Substitutions in a nanobody against DRP10_00920

The target is protein DRP10_00920 from a Candidatus Aenigmatarchaeota archaeon.

Target sequence: MMNLNLAEGRYLVKLARDSISYYLKNLVPPPAPKTKFPNLLEKRGVFCTLLTYPENKLRGCIGLIAPEKSLINATIEASCSATQDPRFFPLEESELNKIIIELTILSEMQRILVYEPRDYLKEIKIGKDGLYLKYHYNSGIFLPQVPIEQRWDVKTYLSELCLKAGLTEDSWITKPVQLYKFQAQIFSEAEPNGEVFERKLSI

Starting nanobody, numbered sequentially rather than by an antibody scheme: EVQLVESGGGLVQTGDSLRLSCAASGSISSNSFMAWFRQAPGKQRELVARVDSDGDTDYADFAKVRFTISRDTAKQTVYLQMSSLRPEDTAVYYCAVWNASYEYWGQGTQVTVSS

Computed backbone of the complex, before any changes:
């Protein structure tokens, strides 16, 4: 699984914007286009984040963690779904020139295997690792930017992940959880329908 | 752990007013949204009103004239002032808080409006 180059990232962000525009007019997702980028046909997780511009406030965020579909199709679904994030009123067509789109492209999930739970603290790097936790029917995920934005240390990151999964904050110590780490590439519009750049996470 | 506790629900008559409140225990981030949702019997939960950390508000069409959302950032509390209540407003009202990182929900408070 290879990192995307900027041309591939720009293509996906443009696809997300076009998919949203199509969806808001037709109330169905557009058909998948043909692409000359073979990396975009691979199955990969993606989150689509909509932010108000210029205020940079969350307007919607929906993602597919491990889809059974290509990155092209996952991007179409995630972007259309982000306009219908139930925590917000549905996105209006008149808002399209007042938002920016950010795509977070997930790497393959890597199971974190440790001898004892305290060793999780050594395997997780703030600013690099997103986390995905499973335990029975409970699950939760945080993207790599989240602990930076929240200014969490690793212990807090794990505790908050357990809470997001519907578990107690100490479940990463007390229960046999399945904990995964992953990395992400983030491609963002600089302004509505504008230049796309890869955003780097910084501590 | 953040817990959200709603209060102020009850049985009222058409035309009455109610003020719902919801306090968050535990620390919520400065960029959190706070909101009220409602769920009438047999219907999907729907957003009633939302307020961000800067005090900007947004309302469902049915709520724009009759309801006012506000928040007290120091008390980590959100309010919903409901006026001119109608039987259609009968629902369980839920408080929620979220940002990009987390989402918490209250247990809900019943509002029943009789004729």
């Amino acid at each position: 699984m290879m990192n995307l180059n900027l041309a591939e990232g720009r293509y996906l962000v443009k696809l997300a914007r076009d998919s949203i525009s199509y969806y808001l007019k037709n109330l169905v997702p557009p058909p998948a286009p043909k692409t000359k980028f073979p990396n975009l046909l691979e199955k990969r997780g993606v989150f689509c984040t909509l932010l108000t511009y210029p205020e940079n406030k969350l307007r919607g965020c929906i993602g597919l963690i491990a889809p059974e579909k290509s990155l092209i199709n996952a991007t179409i679904e995630a972007s259309c779904s982000a306009t219908q994030d139930p925590r917000f009123f549905p996105l209006e067509e008149s808002e399209l020139n007042k938002i920016i789109i950010e795509l977070t492209i997930l790497s393959e999930m890597q199971r974190i295997l440790v001898y004892e739970p305290r060793d999780y603290l050594k395997e997780i790097k703030i600013g690099k690792d997103g986390l995905y936790l499973k335990y029975h029917y409970n699950s939760g995920i945080f993207l790599p930017q989240v602990p930076i934005e929240q200014r969490w240390d690793v212990k807090t990151y794990l505790s908050e992940l357990c809470l997001k999964a519907g578990l107690t904050e100490d479940s990463w110590i007390t229960k046999p959880v399945q904990l995964y780490k992953f990395q992400a590439q983030i491609f963002s519009e600089a302004e509505p329908n504008g230049e796309v750049f890869e955003r780097k996470l910084s501590i | 752990e953040v817990q959200l506790v709603e209060s102020g629900g009850g049985l009222v008559q058409t035309g009455d007013s109610l003020r719902l409140s919801c306090a968050a225990s535990g620390s919520i981030s400065s960029n959190s949204f706070m909101a009220w949702f409602r769920q009438a019997p047999g219907k999907q939960r729907e957003l009633v009103a939302r307020v961000d950390s800067d005090g900007d508000t947004d309302y469902a069409d049915f709520a724009k004239v009759r309801f006012t959302i506000s928040r007290d950032t120091a008390k980590q509390t959100v309010y919903l002032q409901m006026s001119s209540l109608r039987p259609e407003d009968t629902a369980v009202y839920y408080c929620a808080v979220w940002n990009a990182s987390y989402e918490y929900w209250g247990q809900g408070t019943q509002v029943t409006v009789s004729s």

None of these binders has been made or tested, so every structure and binding effect is a prediction.

1. The binder's D58, in CDR2, rests against the target's F89. How does D58W compare with the starting design? It is predicted to bind far more weakly, and the complex can no longer be modelled reliably. Tryptophan might seem a natural partner for a phenylalanine, but there may be no room here for so large a ring. The starting design remains the running best.

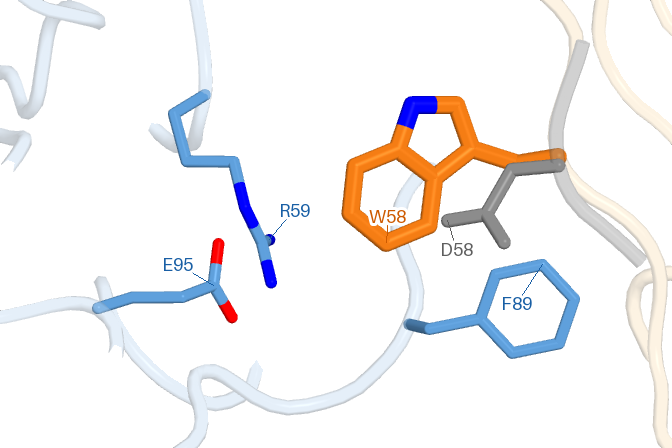
D58W near the target's R59, F89 and E95, with the old side chain gray, the new one orange and target residues blue. In every panel, a dashed line is a polar contact in that particular model; the text counts only contacts that most of the models share.

2. The binder's S29, in CDR1, has no lasting contact with the target, and its Y59, in CDR2, only grazes the target's F89. Does S29D/Y59L leave binding unchanged? Yes, predicted binding is about the same. D29 finds no steady partner, and L59 brushes F89 as the tyrosine did. Both positions probably lie too far toward the margin for these substitutions to matter, and neither is kept.

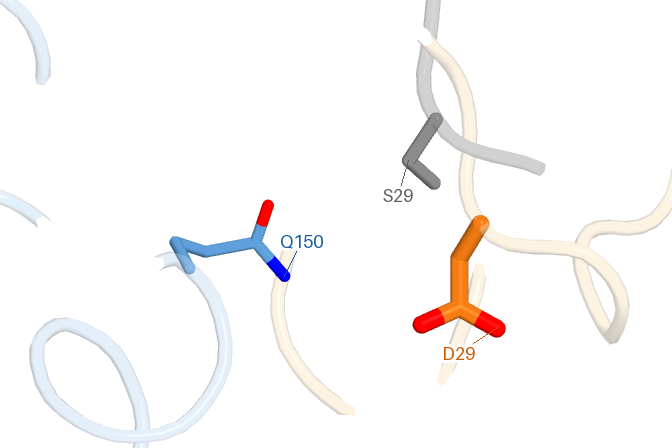
S29D, shown with the target's Q150.

3. In CDR1, the binder's F33 lies against the target's L58 and F88, while in CDR2 its D54 forms a salt bridge with the target's K57. Would F33Y/D54F be a step backward? Yes, predicted binding worsens sharply, and no dependable binding arrangement emerges. The pair adds a hydroxyl beside hydrophobic residues and replaces a lysine's charged partner with a bulky ring. Either could be responsible, and both are discarded.

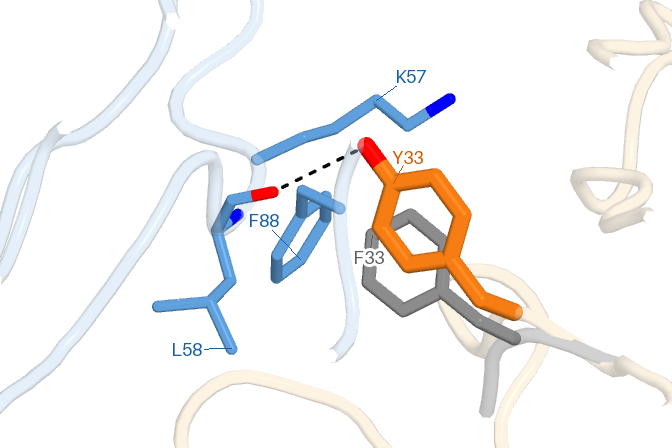
F33Y, shown with the target's K57, L58 and F88.

4. The binder's D52, in CDR2, also makes a salt bridge with the target's K57, and its Y59 lightly touches the target's F89. Is D52Y/Y59L a gain, a loss or a wash? It is a large predicted loss, leaving the binder's placement uncertain. Since Y59L was part of a harmless pair in step 2, suspicion falls on D52Y, which removes a negative charge beside the lysine. The running best stands.

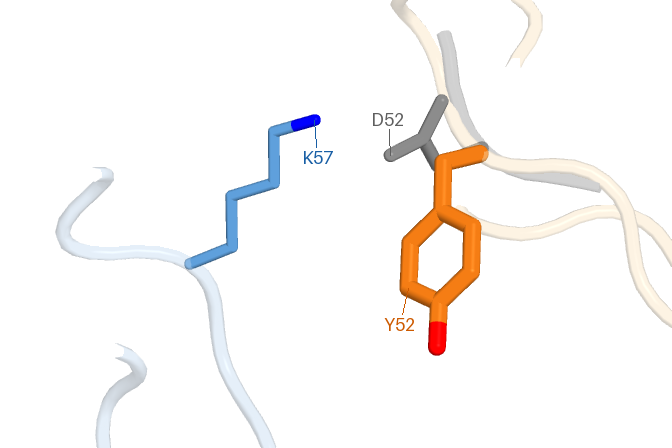
D52Y beside the target's K57, with the variant laid onto the earlier design's pose.

5. Assume F33N is introduced, replacing the binder's ring that lies against the target's L58 and F88. Is binding predicted to drop? No, it is predicted to rise. N33 still meets F88 but no longer reaches L58, and the binder's D54 now lies against the target's K57 in addition to pairing with its charge. A smaller residue may let the neighboring CDR2 settle closer, though the contacts alone do not explain the gain well. The F33N design becomes the running best.

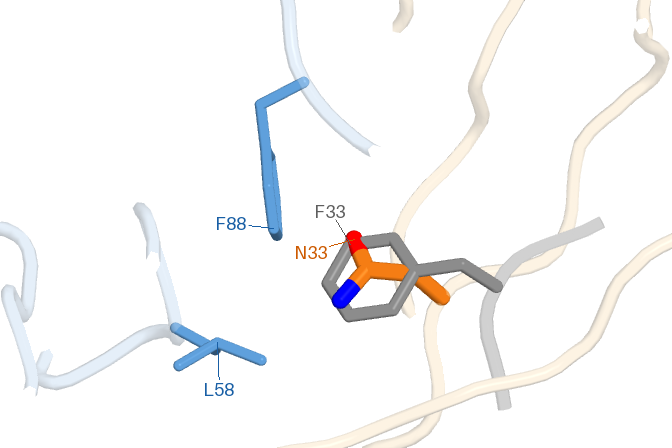
F33N, shown with the target's L58 and F88.

6. The binder's D54 now has both close contact and a salt bridge with the target's K57. How does D54N compare with the running best? It is predicted to underperform it. N54 loses the salt bridge and only skims the lysine. Asparagine is nearly the same size and shape as aspartate, so the negative charge is probably what matters here. D54 stays.

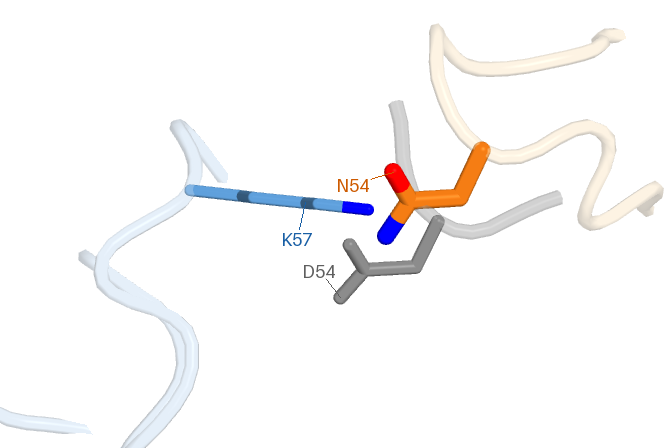
D54N beside the target's K57.

7. The binder's D56, in CDR2, began in a salt bridge with the target's K57 but only grazes it in the running best. The binder's Y102, in CDR3, rests on the target's Q150. Does D56G/Y102L leave binding unchanged? No, predicted binding goes up. G56 makes no steady contact, while L102 keeps Q150 and also reaches the target's F142 and W152. The binder's Y104 loses its hydrogen bond to the target's E160. A branched, nonpolar leucine plausibly fits against those aromatic rings better than tyrosine does, but the glycine may contribute too. Both substitutions join the running best.

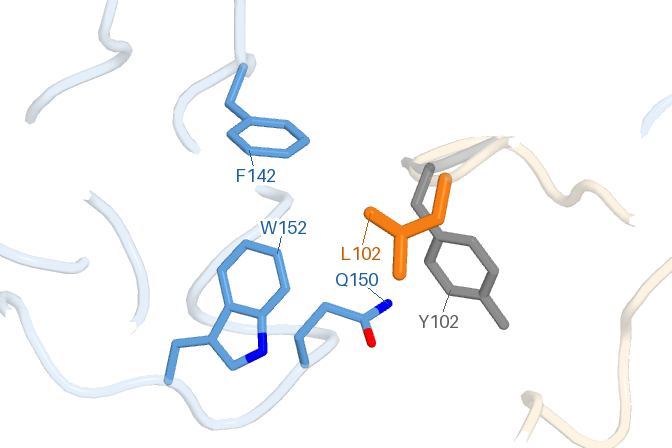
Y102L, shown with the target's F142, Q150 and W152.

8. The binder's W98, in CDR3, sits against the target's R87 and F88. Would W98F set the binder back? No, it is a predicted step forward. F98 retains both contacts and adds the target's L58. The smaller ring probably fits more snugly among these residues while still offering a flat aromatic face to the arginine and the phenylalanine. W98F is carried forward.

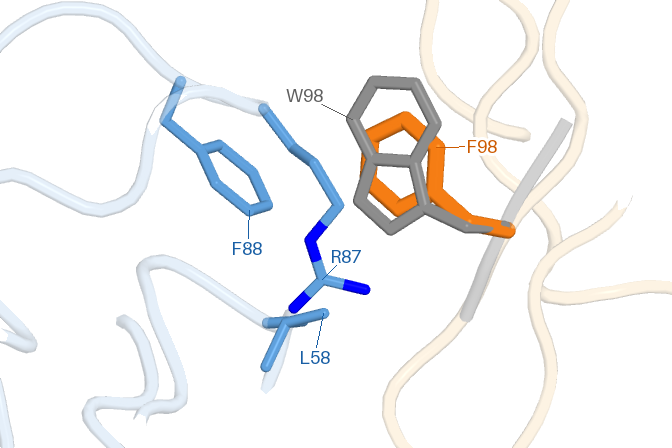
W98F, shown with the target's L58, R87 and F88.

9. The binder's D58 rests on the target's F89, and its L102 nestles against the target's F142, Q150 and W152. Is D58E/L102Y a gain, a loss or a wash? It is a predicted loss. E58 still touches F89, but Y102 keeps only Q150. Losing the aromatic partners is the likelier cause and agrees with step 7, although the longer acid at position 58 cannot be cleared. Neither substitution is kept.

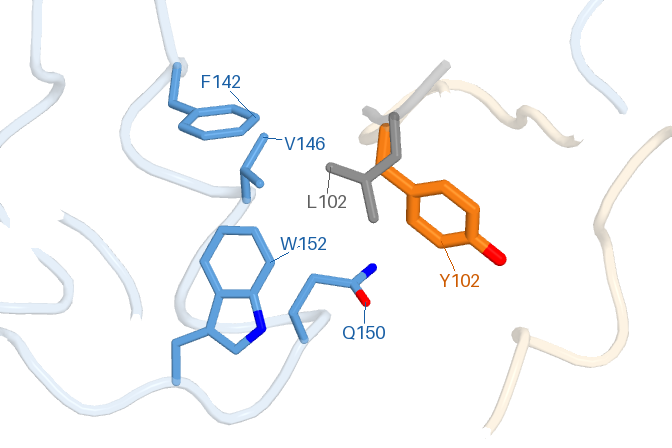
L102Y, shown with the target's F142, V146, Q150 and W152.

10. In CDR3, the binder's F98 contacts the target's L58, R87 and F88, while its S101 lies against the target's V146 and hydrogen-bonds to the target's E149. If F98K/S101P is introduced, is binding predicted to drop? Yes, it is predicted to drop steeply, with no trustworthy model of the complex. Lysine would bring a positive charge into a largely hydrophobic site beside an arginine. Proline has no hydroxyl for the hydrogen bond and restricts the loop's backbone. The blame cannot be divided between them, and the running best is unchanged.

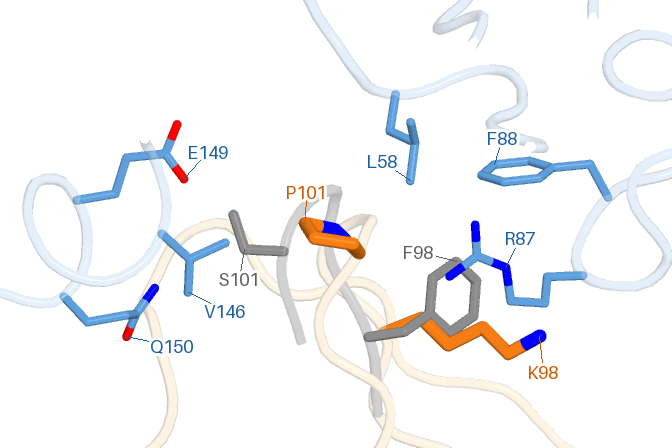
F98K/S101P laid onto the earlier design's pose, with the target's L58, R87, F88, V146, E149 and Q150.

11. The binder's D52 holds its salt bridge with the target's K57. How does D52V compare with the running best? It is predicted to fall far short. V52 has no steady contact with the target, and the binder's D54 loses its own salt bridge to K57. The binder's S53 picks up a hydrogen bond to the lysine, evidently a poor replacement. Together with step 4, this suggests that D52 supplies charge and also helps keep its neighbor paired with K57. D52 is retained.

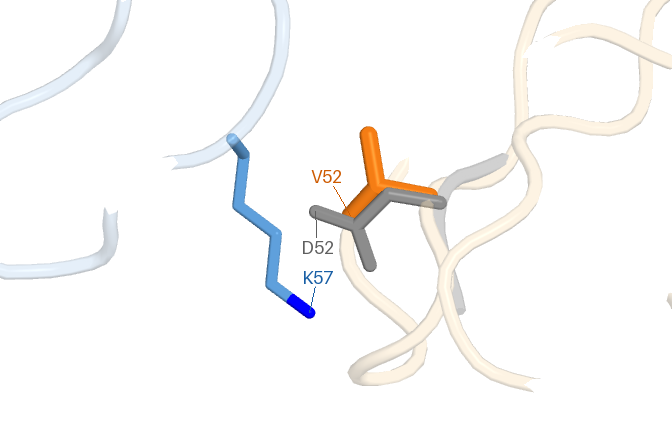
D52V beside the target's K57.

12. The binder's E103, in CDR3, forms a salt bridge with the target's R87. Does E103L leave binding unchanged? No, predicted binding goes down a long way. L103 makes no lasting contact, and the binder's S101 loses its hydrogen bond to the target's E149. New backbone hydrogen bonds link the binder's N99 to the target's R87 and the binder's S101 to the target's K164. The loop seems to shift without its charged anchor, and the new bonds do not compensate. E103 stays.

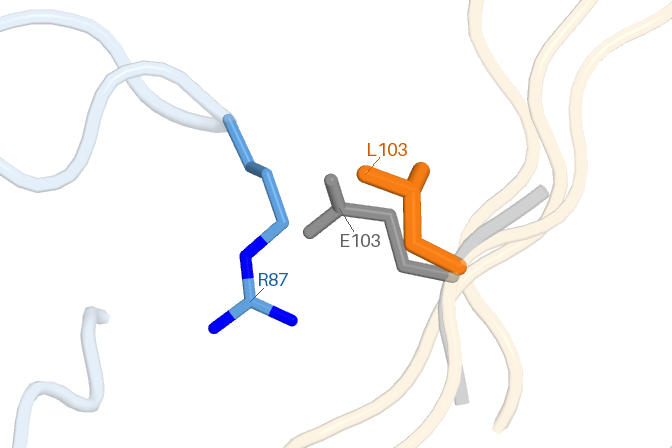
E103L beside the target's R87.

13. Would E103A, which puts a small side chain in place of the binder's glutamate paired with the target's R87, be a step backward? Yes, predicted binding worsens greatly, and the binder has no well-defined position on the target. Alanine is unlikely to crowd anything, so the missing acid explains both this result and step 12 better than bulk does. The substitution is discarded.

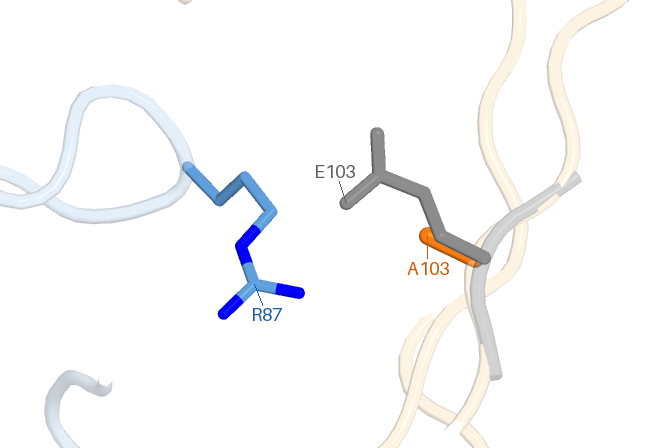
E103A beside the target's R87, with the variant laid onto the earlier design's pose.

14. Is E103V, which places a short, branched side chain at that same binder position opposite the target's R87, a gain, a loss or a wash? It is a large predicted loss, and the modelled complex is unreliable. Leucine, alanine and valine differ in size and shape, but none can pair with arginine's charge, which is probably why they fare alike. The running best keeps its glutamate.

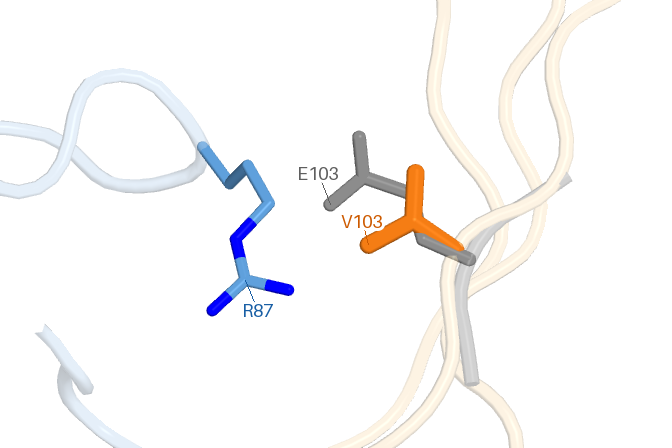
E103V beside the target's R87, with the variant laid onto the earlier design's pose.

15. Assume F98M replaces the binder's ring that contacts the target's L58, R87 and F88. Is binding predicted to drop? Yes, it is predicted to drop sharply. M98 touches only R87, and the binder's E103 loses its salt bridge to that arginine. Being hydrophobic is apparently not enough: a rigid ring may both fill the site and hold R87 where the glutamate can reach it. F98 is retained.

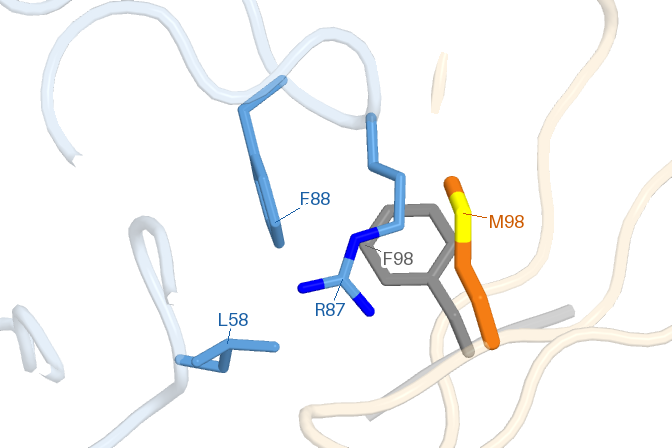
F98M, shown with the target's L58, R87 and F88.

The best design overall comes from step 8 and carries F33N/D56G/W98F/Y102L. It is predicted to bind far better than the starting nanobody, and its interface is modelled with confidence.

Final sequence: EVQLVESGGGLVQTGDSLRLSCAASGSISSNSNMAWFRQAPGKQRELVARVDSDGGTDYADFAKVRFTISRDTAKQTVYLQMSSLRPEDTAVYYCAVFNASLEYWGQGTQVTVSS

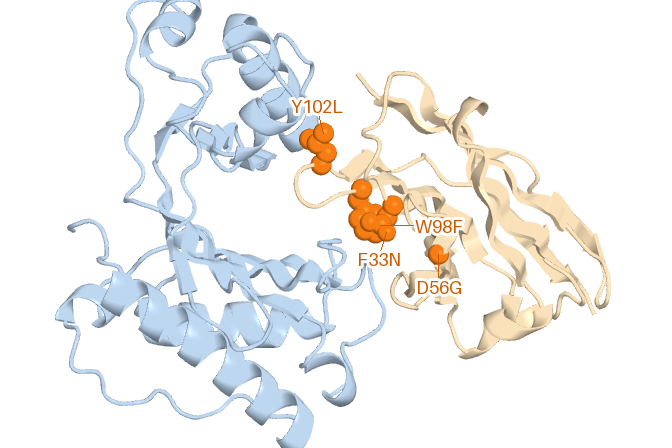
The whole final complex, with the target pale blue, the binder pale orange and the side chains that differ from the start as orange spheres.

For this target, the predictions favor acids facing its K57 and R87. The binder's D52 and D54 pair with the lysine, and its E103 pairs with the arginine. Every variant that removes one of these charges is predicted to bind less well, even where new hydrogen bonds appear.

Around those charges, the predictions favor fit over bulk. Binder position 98 suits an aromatic ring against the target's L58, R87 and F88, with phenylalanine ahead of tryptophan and methionine far behind. Asparagine does better than phenylalanine at binder position 33. Leucine at binder position 102 appears to suit the target's F142, Q150 and W152, though it was only ever changed alongside another residue. The binder's L47, R50, D58 and A60 cover the target's F88 and F89, and its S101 meets the target's V146 and E149, but of these only position 58 was changed on its own.

The predictions argue against uncharged residues at binder positions 52, 54 and 103, the loss of the ring at 98, tryptophan at 58, and lysine at 98 combined with proline at 101.